Biochemist: How does the starting minibinder sit on its target, a bacterial phosphocarrier protein?

Target: MTEKVTRQLKIVNEKGLHARAAAKLVEVVEGFDATAEVSHNGQSASGDSIMGLLMLAAAKGSTIDVEIAGSDAEPLADAMAALVADRFGEDM

Starting design: DLLAKAEKALKEMEEILDNPELLEKFLKEVVEEEMEAEEEEEEEEEEEEEKEERERRMRRLKRKLKREAKELKERIRRLKRKRRRRKKNQ

Predicted complex (target, then binder):
């Protein structure tokens, strides 16, 4: 039975899920033996697609839904949540 | 509108890819979160291994960005052809 983890992550950085944020998210996903699917406003993208994530256009204050599966699903979920809460490493 | 979002995403990425200075900054910011390191450290061997890993990841990311931008550009062309056909067939 494949383990799946679900998270809702609130976007808190000023620029939202822009190019740099999307690329950082993909870098985190690629570091784990797991896959992620990210959804926003009825659109979804793979957690390994920078352009797909960028197309979600998630702005500050919005919420993205993440569904994660794989042997590393829980640590990836924690890492993604931490990155988003850290404003993708941005000062604002 | 999917086409509008795709065009905006492609434009944002192309502005980075078409400017070598912006591209280098982008890659460093994504892979290496620290802007500045005071050099002349004692444990230089450990820093060199981390530096090589960061450079390897930056090269991989650069290739991925170029590939994804090219793929999205093709997808946009297909979407525009499909939209024209629906308009023509109405």
């Amino acid at each position: 039975m494949t383990e799946k983890v679900t998270r809702q992550l609130k976007i808190v950085n000023e620029k939202g899920l822009h190019a740099r944020a999307a690329a950082k998210l993909v870098e985190v996903v690629e570091g784990f033996d797991a896959t992620a699917e990210v959804s926003h406003n009825g659109q979804s993208a793979s957690g390994d697609s920078i352009m797909g994530l960028l197309m979600l256009a998630a702005a500050k204050g919005s919420t993205i839904d993440v569904e994660i599966a794989g042997s590393d699903a829980e640590p990836l979920a924690d890492a993604m949540a931490a990155l988003v809460a850290d404003r993708f490493g941005e000062d604002m | 509108d999917l086409l509008a979002k795709a065009e905006k995403a492609l434009k944002e990425m192309e502005e980075i890819l078409d400017n070598p200075e912006l591209l280098e900054k982008f890659l460093k910011e994504v892979v290496e979160e620290e802007m500045e390191a005071e050099e002349e450290e004692e444990e230089e061997e450990e820093e060199e291994e981390e530096k090589e890993e960061r450079e390897r990841r930056m090269r991989r990311l650069k290739r991925k960005l170029k590939r994804e931008a090219k793929e999205l550009k093709e997808r946009i062309r297909r979407l525009k052809r499909k939209r024209r056909r629906r308009k023509k067939n109405q």

Structural biologist: All structures and binding outcomes here are computed, not measured. Three binder helices meet the target. Binder Ala6, Ala9, Met13, Leu65 and Leu72 cover a hydrophobic patch formed by target Ile50, Met51, Leu54 and Met55, while binder Phe26 and Val30 lie along the helix containing target Ala23. Salt bridges and hydrogen bonds border these contacts. This design is our first baseline.

Biochemist: What does the binder swap pair R57K+E68A do?

Structural biologist: Arg57 forms a salt bridge with target Glu27, and Glu68 hydrogen-bonds to the backbone of target Ile50 and Met51. The design ranks lower. Lys57 finds no lasting partner and Ala68 only packs, so either lost polar link could be responsible.

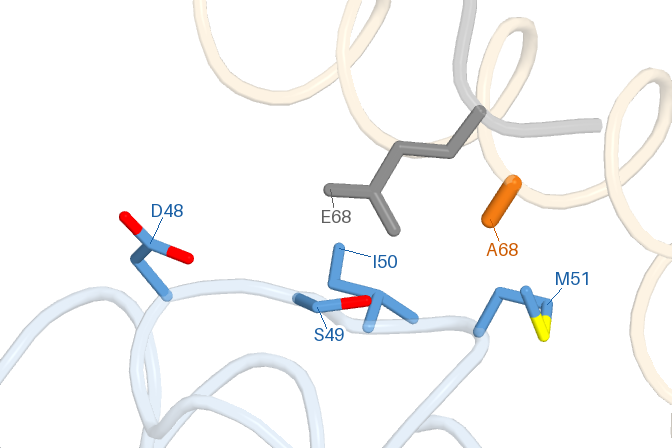
E68A near target Asp48 to Met51, with the old side chain gray, the new one orange and target residues blue. Here and below, any dashes link polar atoms that lie close in one sampled model; the discussion ignores those that don't recur across predictions.

Biochemist: And E12S+V30A+K64M?

Structural biologist: Glu12 bonds to target Ala19's backbone, Val30 rests against target Ala23 and Lys24, and Lys64 links target Glu30 and the Asp48 backbone. Predicted binding is far weaker, with no reliable placement. Methionine cannot make lysine's polar bonds, though the two shortened side chains may matter too.

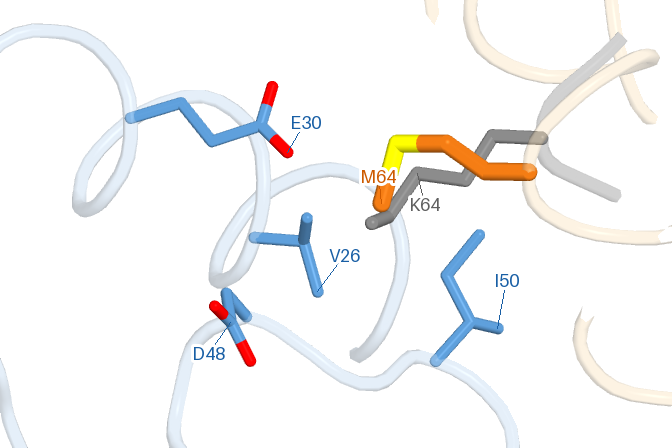
K64M beside target Val26, Glu30, Asp48 and Ile50.

Biochemist: What about A9F+E68Q?

Structural biologist: Ala9 touches target Leu54 and Met55; Glu68 lies against target Ser49, Ile50 and Met51. This ranks much lower. Gln68 keeps the backbone bonds and Phe9 adds target Met51, but the binder shifts. The ring's bulk or the missing charge could explain it.

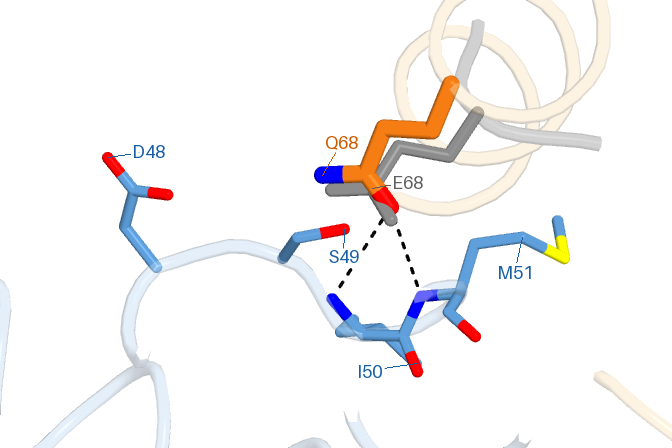
E68Q with target Asp48 to Met51.

Biochemist: How does E68W+A69K fare?

Structural biologist: Glu68 holds the target backbone, while Ala69 grazes target Met51. The pair is predicted to destabilize the complex greatly, leaving its arrangement uncertain. Tryptophan probably cannot stand in for a carboxylate that accepts hydrogen bonds.

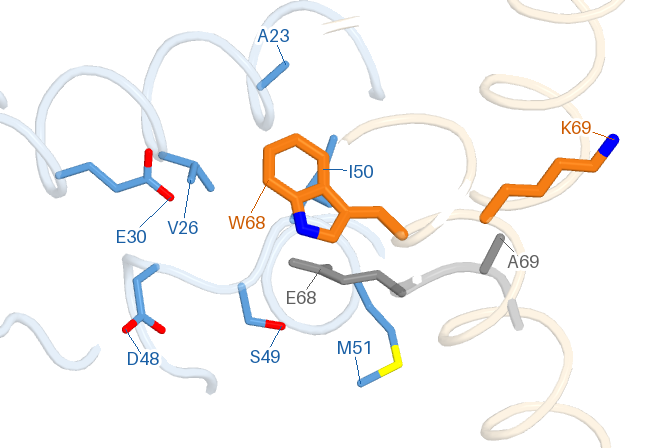
E68W+A69K near target Glu30 and Asp48 to Met51.

Biochemist: And A9T+E34S?

Structural biologist: Ala9 sits on target Leu54 and Met55; Glu34, in a loop, has no regular partner. Predicted binding is weaker. Thr9 adds target Met51 and Ser34 brushes target Glu27, but binder Leu72 loses target Met55. A hydroxyl may suit this greasy patch poorly.

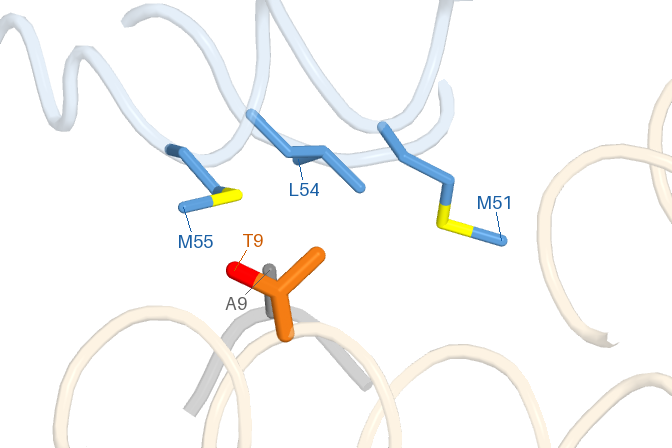
A9T against target Met51, Leu54 and Met55.

Biochemist: What happens with E29D+L72F?

Structural biologist: Glu29 pairs with target Arg20, and Leu72 contacts target Met51 and Met55. The design ranks higher and becomes the baseline. Asp29 stays against target Arg20, trading the salt bridge for a backbone hydrogen bond to target Lys24. Phe72 meets both methionines, perhaps covering them better, though neither swap is tested alone.

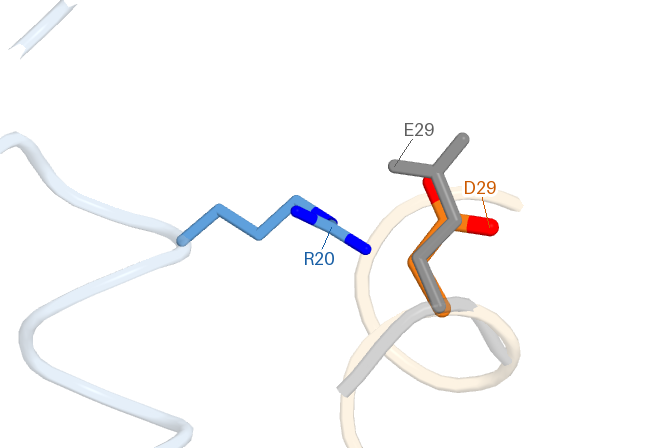
E29D beside target Arg20.

Biochemist: What of R57E+R60W+K64H, on the third helix?

Structural biologist: Arg57 and Lys64 pair with target Glu27 and Glu30 respectively, and Arg60 skims both. It ranks far lower and has no dependable pose. Removing positive charges and adding a negative one likely sets the binder against those acidic residues.

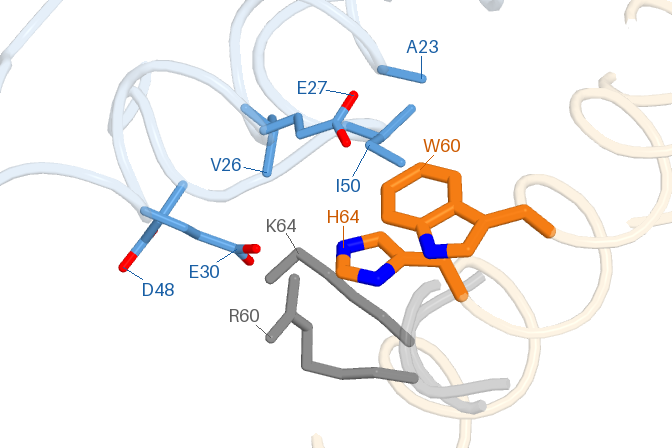
R60W+K64H near target Glu27, Glu30 and Asp48.

Biochemist: And K5T+K64I+E68W?

Structural biologist: Lys5 only brushes target Gln43 and Met55, whereas Lys64 and Glu68 both bond to the target backbone. Predicted binding is much weaker, and the placement is unresolved. Losing both polar anchors is a plausible cause.

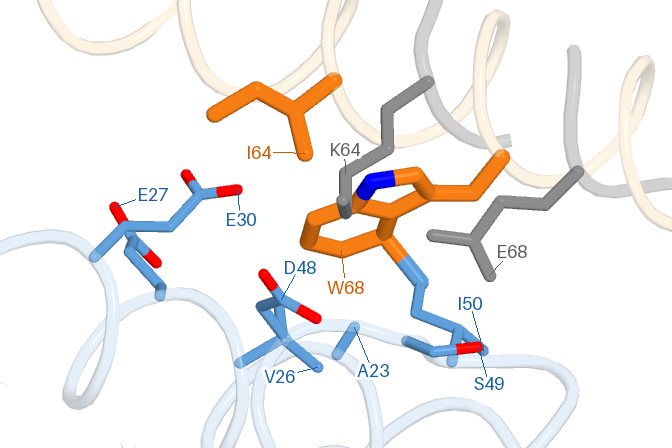
K64I+E68W near target Glu30, Asp48, Ser49 and Ile50.

Biochemist: How about K5A+A9V+E47T?

Structural biologist: Lys5 is at the rim, Ala9 touches target Leu54 and Met55, and loop residue Glu47 has no stable contact. These swaps are predicted to stabilize the complex, and all enter the baseline. Ala5 meets target Met55, and Val9 adds target Met51. Snugger nonpolar packing may account for the gain.

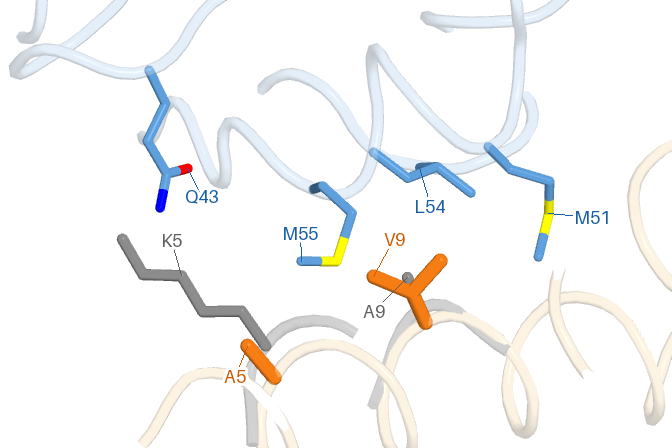
K5A+A9V with target Gln43, Met51, Leu54 and Met55.

Biochemist: What does L10M+E12Y+E68A do?

Structural biologist: Leu10 just reaches target Met51; Glu12 bonds to target Ala19, and Glu68 to target Ile50 and Met51. The design ranks far lower, without a trustworthy pose. The likeliest loss is the glutamates' grip on the target backbone.

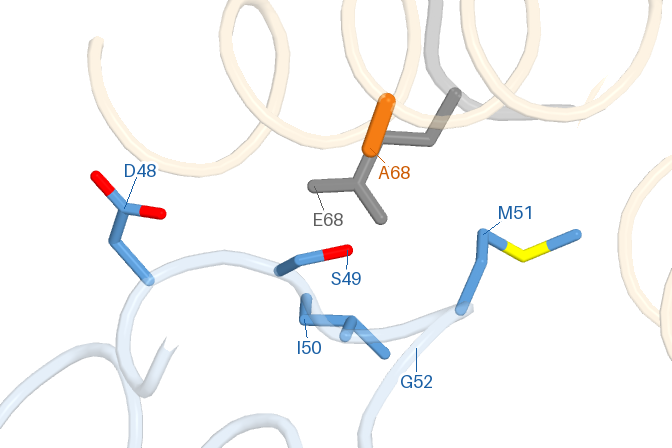
E68A beside target Asp48 to Gly52.

Biochemist: And A6V+V30E?

Structural biologist: Ala6 contacts target Met55, and Val30 nestles among target Ala23, Lys24 and Glu27. Predicted binding is far weaker, and no clear docking emerges. I suspect the new negative charge near target Glu27, although Val6 could contribute.

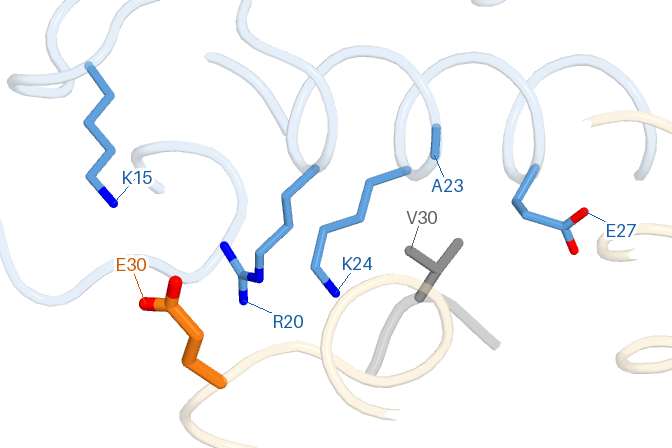
V30E laid onto the earlier design's pose, near target Arg20, Ala23, Lys24 and Glu27.

Biochemist: What about V9S+K64R?

Structural biologist: Val9 spans target Met51, Leu54 and Met55; Lys64 engages target Val26, Glu30 and Asp48. This ranks lower. Arg64 preserves lysine's contacts, but Ser9 keeps only target Leu54, suggesting that lost packing is part of the cost.

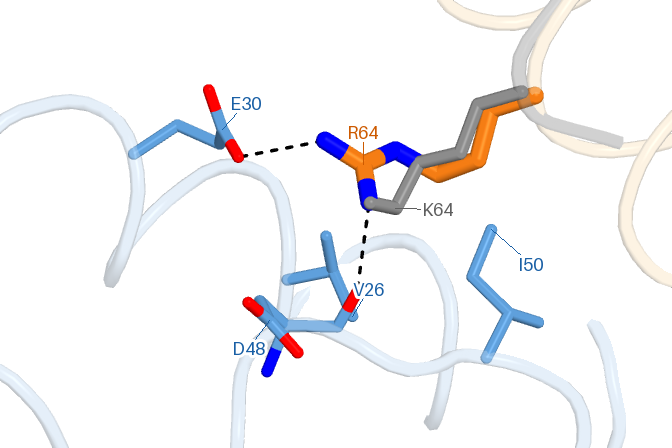
K64R among target Val26, Glu30, Asp48 and Ile50.

Biochemist: And M13T+I16V+L65A?

Structural biologist: Met13 rests on target Met51, Ile16 grazes target Ala19, and Leu65 covers target Ile50. The trio is predicted to destabilize the complex severely. Thr13 and Val16 make no lasting contact, Ala65 hardly reaches the patch, and the binder moves. Smaller side chains probably leave the interface underfilled.

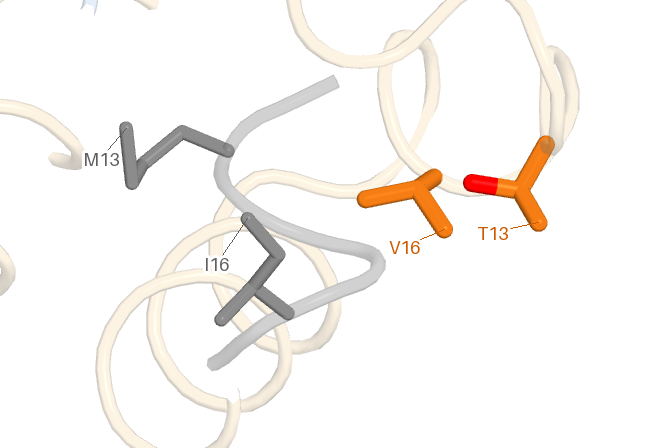
M13T+I16V, with the old binder laid onto the new pose and no target residue close enough to draw.

Biochemist: How does R60Y+K64R compare?

Structural biologist: Arg60 lightly touches target Glu30, Lys64's salt-bridge partner. Predicted binding is weaker. Tyr60 remains marginal, and Arg64 keeps the polar bonds while adding target Ile50. Binder Glu12 loses its packing against target Ala19, but the contacts offer no clear explanation.

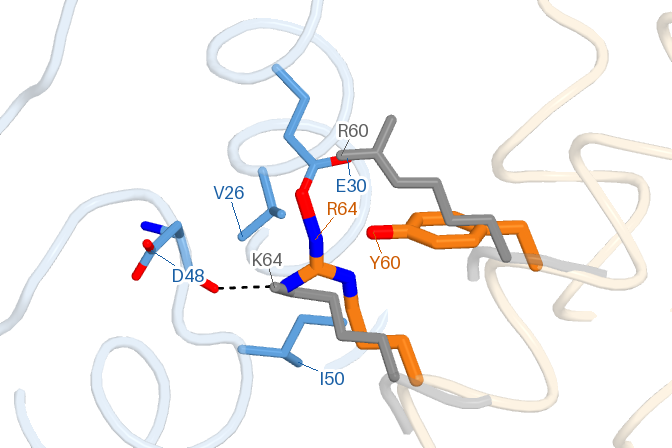
R60Y+K64R beside target Val26, Glu30, Asp48 and Ile50.

Biochemist: What happens with F26R+E68D?

Structural biologist: Phe26 lies across target Ala19, Arg20 and Ala23, and Glu68 reaches the backbone of target Ile50 and Met51. The design ranks much lower and cannot be placed with confidence. Arg26 may repel target Arg20, and aspartate may be too short for the backbone bonds.

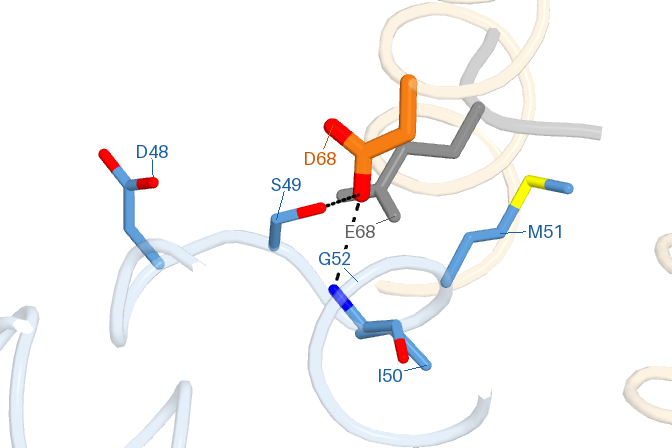
E68D near target Asp48 to Gly52.

Biochemist: And A6M+E32P?

Structural biologist: Ala6 touches target Met55; loop residue Glu32 has no consistent target partner. Predicted binding is stronger, making this the baseline. Met6 still meets target Met55, Pro32 stays off the interface, and binder Asp29 loses its bond to target Lys24. Fuller packing or a stiffer loop might be the benefit.

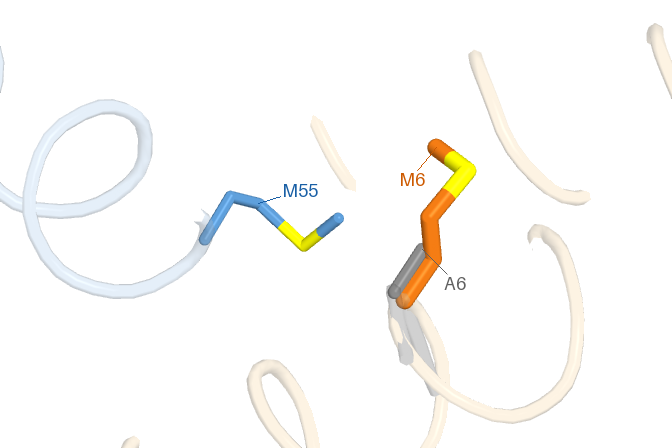
A6M against target Met55.

Biochemist: What of V30M+F72M?

Structural biologist: Val30 contacts target Ala23, Lys24 and Glu27, and Phe72 covers target Met51 and Met55. This ranks far lower. Met30 exchanges target Glu27 for Arg20, and Met72 loses target Met55. Both remain hydrophobic, so shape seems to matter as well.

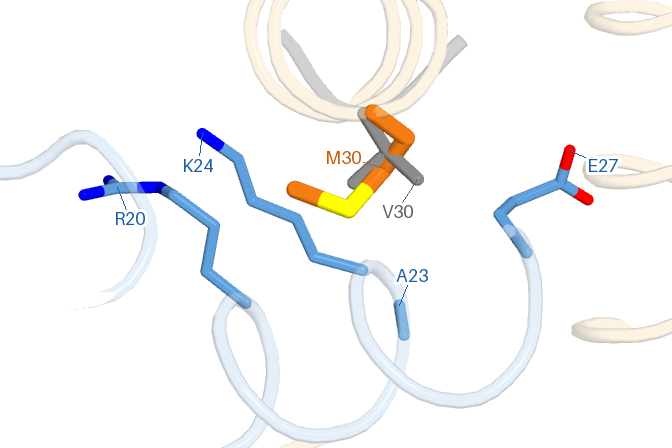
V30M among target Arg20, Ala23, Lys24 and Glu27.

Biochemist: And D1S+K62A?

Structural biologist: Neither the terminal Asp1 nor Lys62, on the third helix, steadily touches the target. The ranking is about the same. Their replacements also stay clear, which probably explains it, although binder Arg60 loses a salt bridge that it makes with target Glu30 in this baseline.

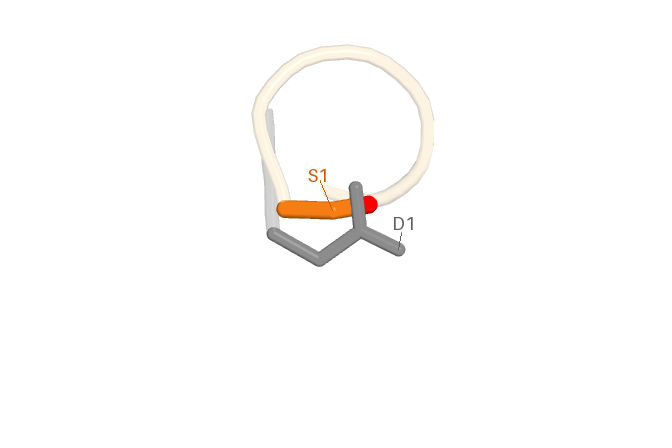
D1S, with no target residue near enough to draw.

Biochemist: What about V31I+E33P?

Structural biologist: Val31, on the second helix, and Glu33, in the following loop, lack regular target contacts. Predicted binding is essentially unchanged, so the baseline stays. Ile31 reaches target Glu27, apparently to little effect, and Pro33 gains no partner.

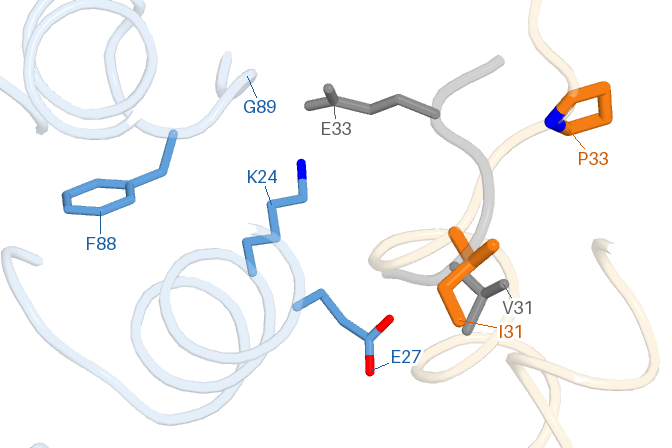
V31I+E33P near target Lys24, Glu27, Phe88 and Gly89.

Biochemist: Which design comes out best overall?

Structural biologist: The one carrying K5A+A6M+A9V+E29D+E32P+E47T+L72F. It ranks far higher than the start, with a confidently predicted interface.

Final design: DLLAAMEKVLKEMEEILDNPELLEKFLKDVVPEEMEAEEEEEEEEETEEEKEERERRMRRLKRKLKREAKEFKERIRRLKRKRRRRKKNQ

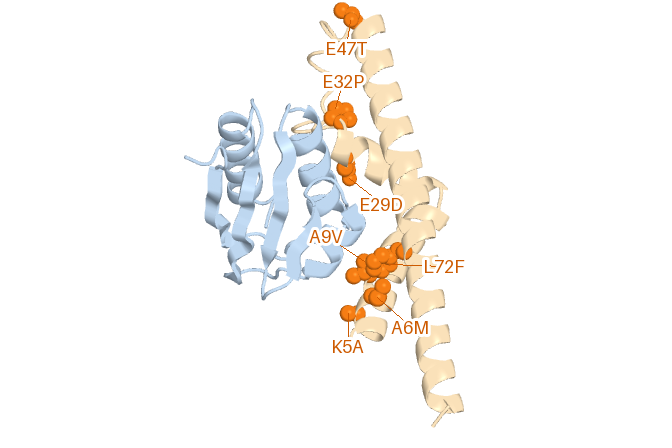
The final complex, with the target pale blue, the binder pale orange and side chains that differ from the start as orange spheres.

Biochemist: So what does this target want from a binder?

Structural biologist: The swaps come in groups, so individual preferences are inferences. Over target Ile50, Met51, Leu54 and Met55, the predictions favor fitted hydrophobic side chains: binder Met6, a compact Val9, Met13, Leu65 and an aromatic Phe72. Around target Ala23, they favor keeping binder Phe26 and Val30.

They also favor binder Glu12 and Glu68 for bonding to the target backbone, and positive Arg57, Arg60 and Lys64 opposite target Glu27 and Glu30. Every design replacing binder Lys64 or Glu68 ranks lower, even with a similar residue. The predictions argue against polar or very bulky side chains at binder position 9, shrinking the hydrophobic contacts, and placing like charges near target Arg20 or Glu27.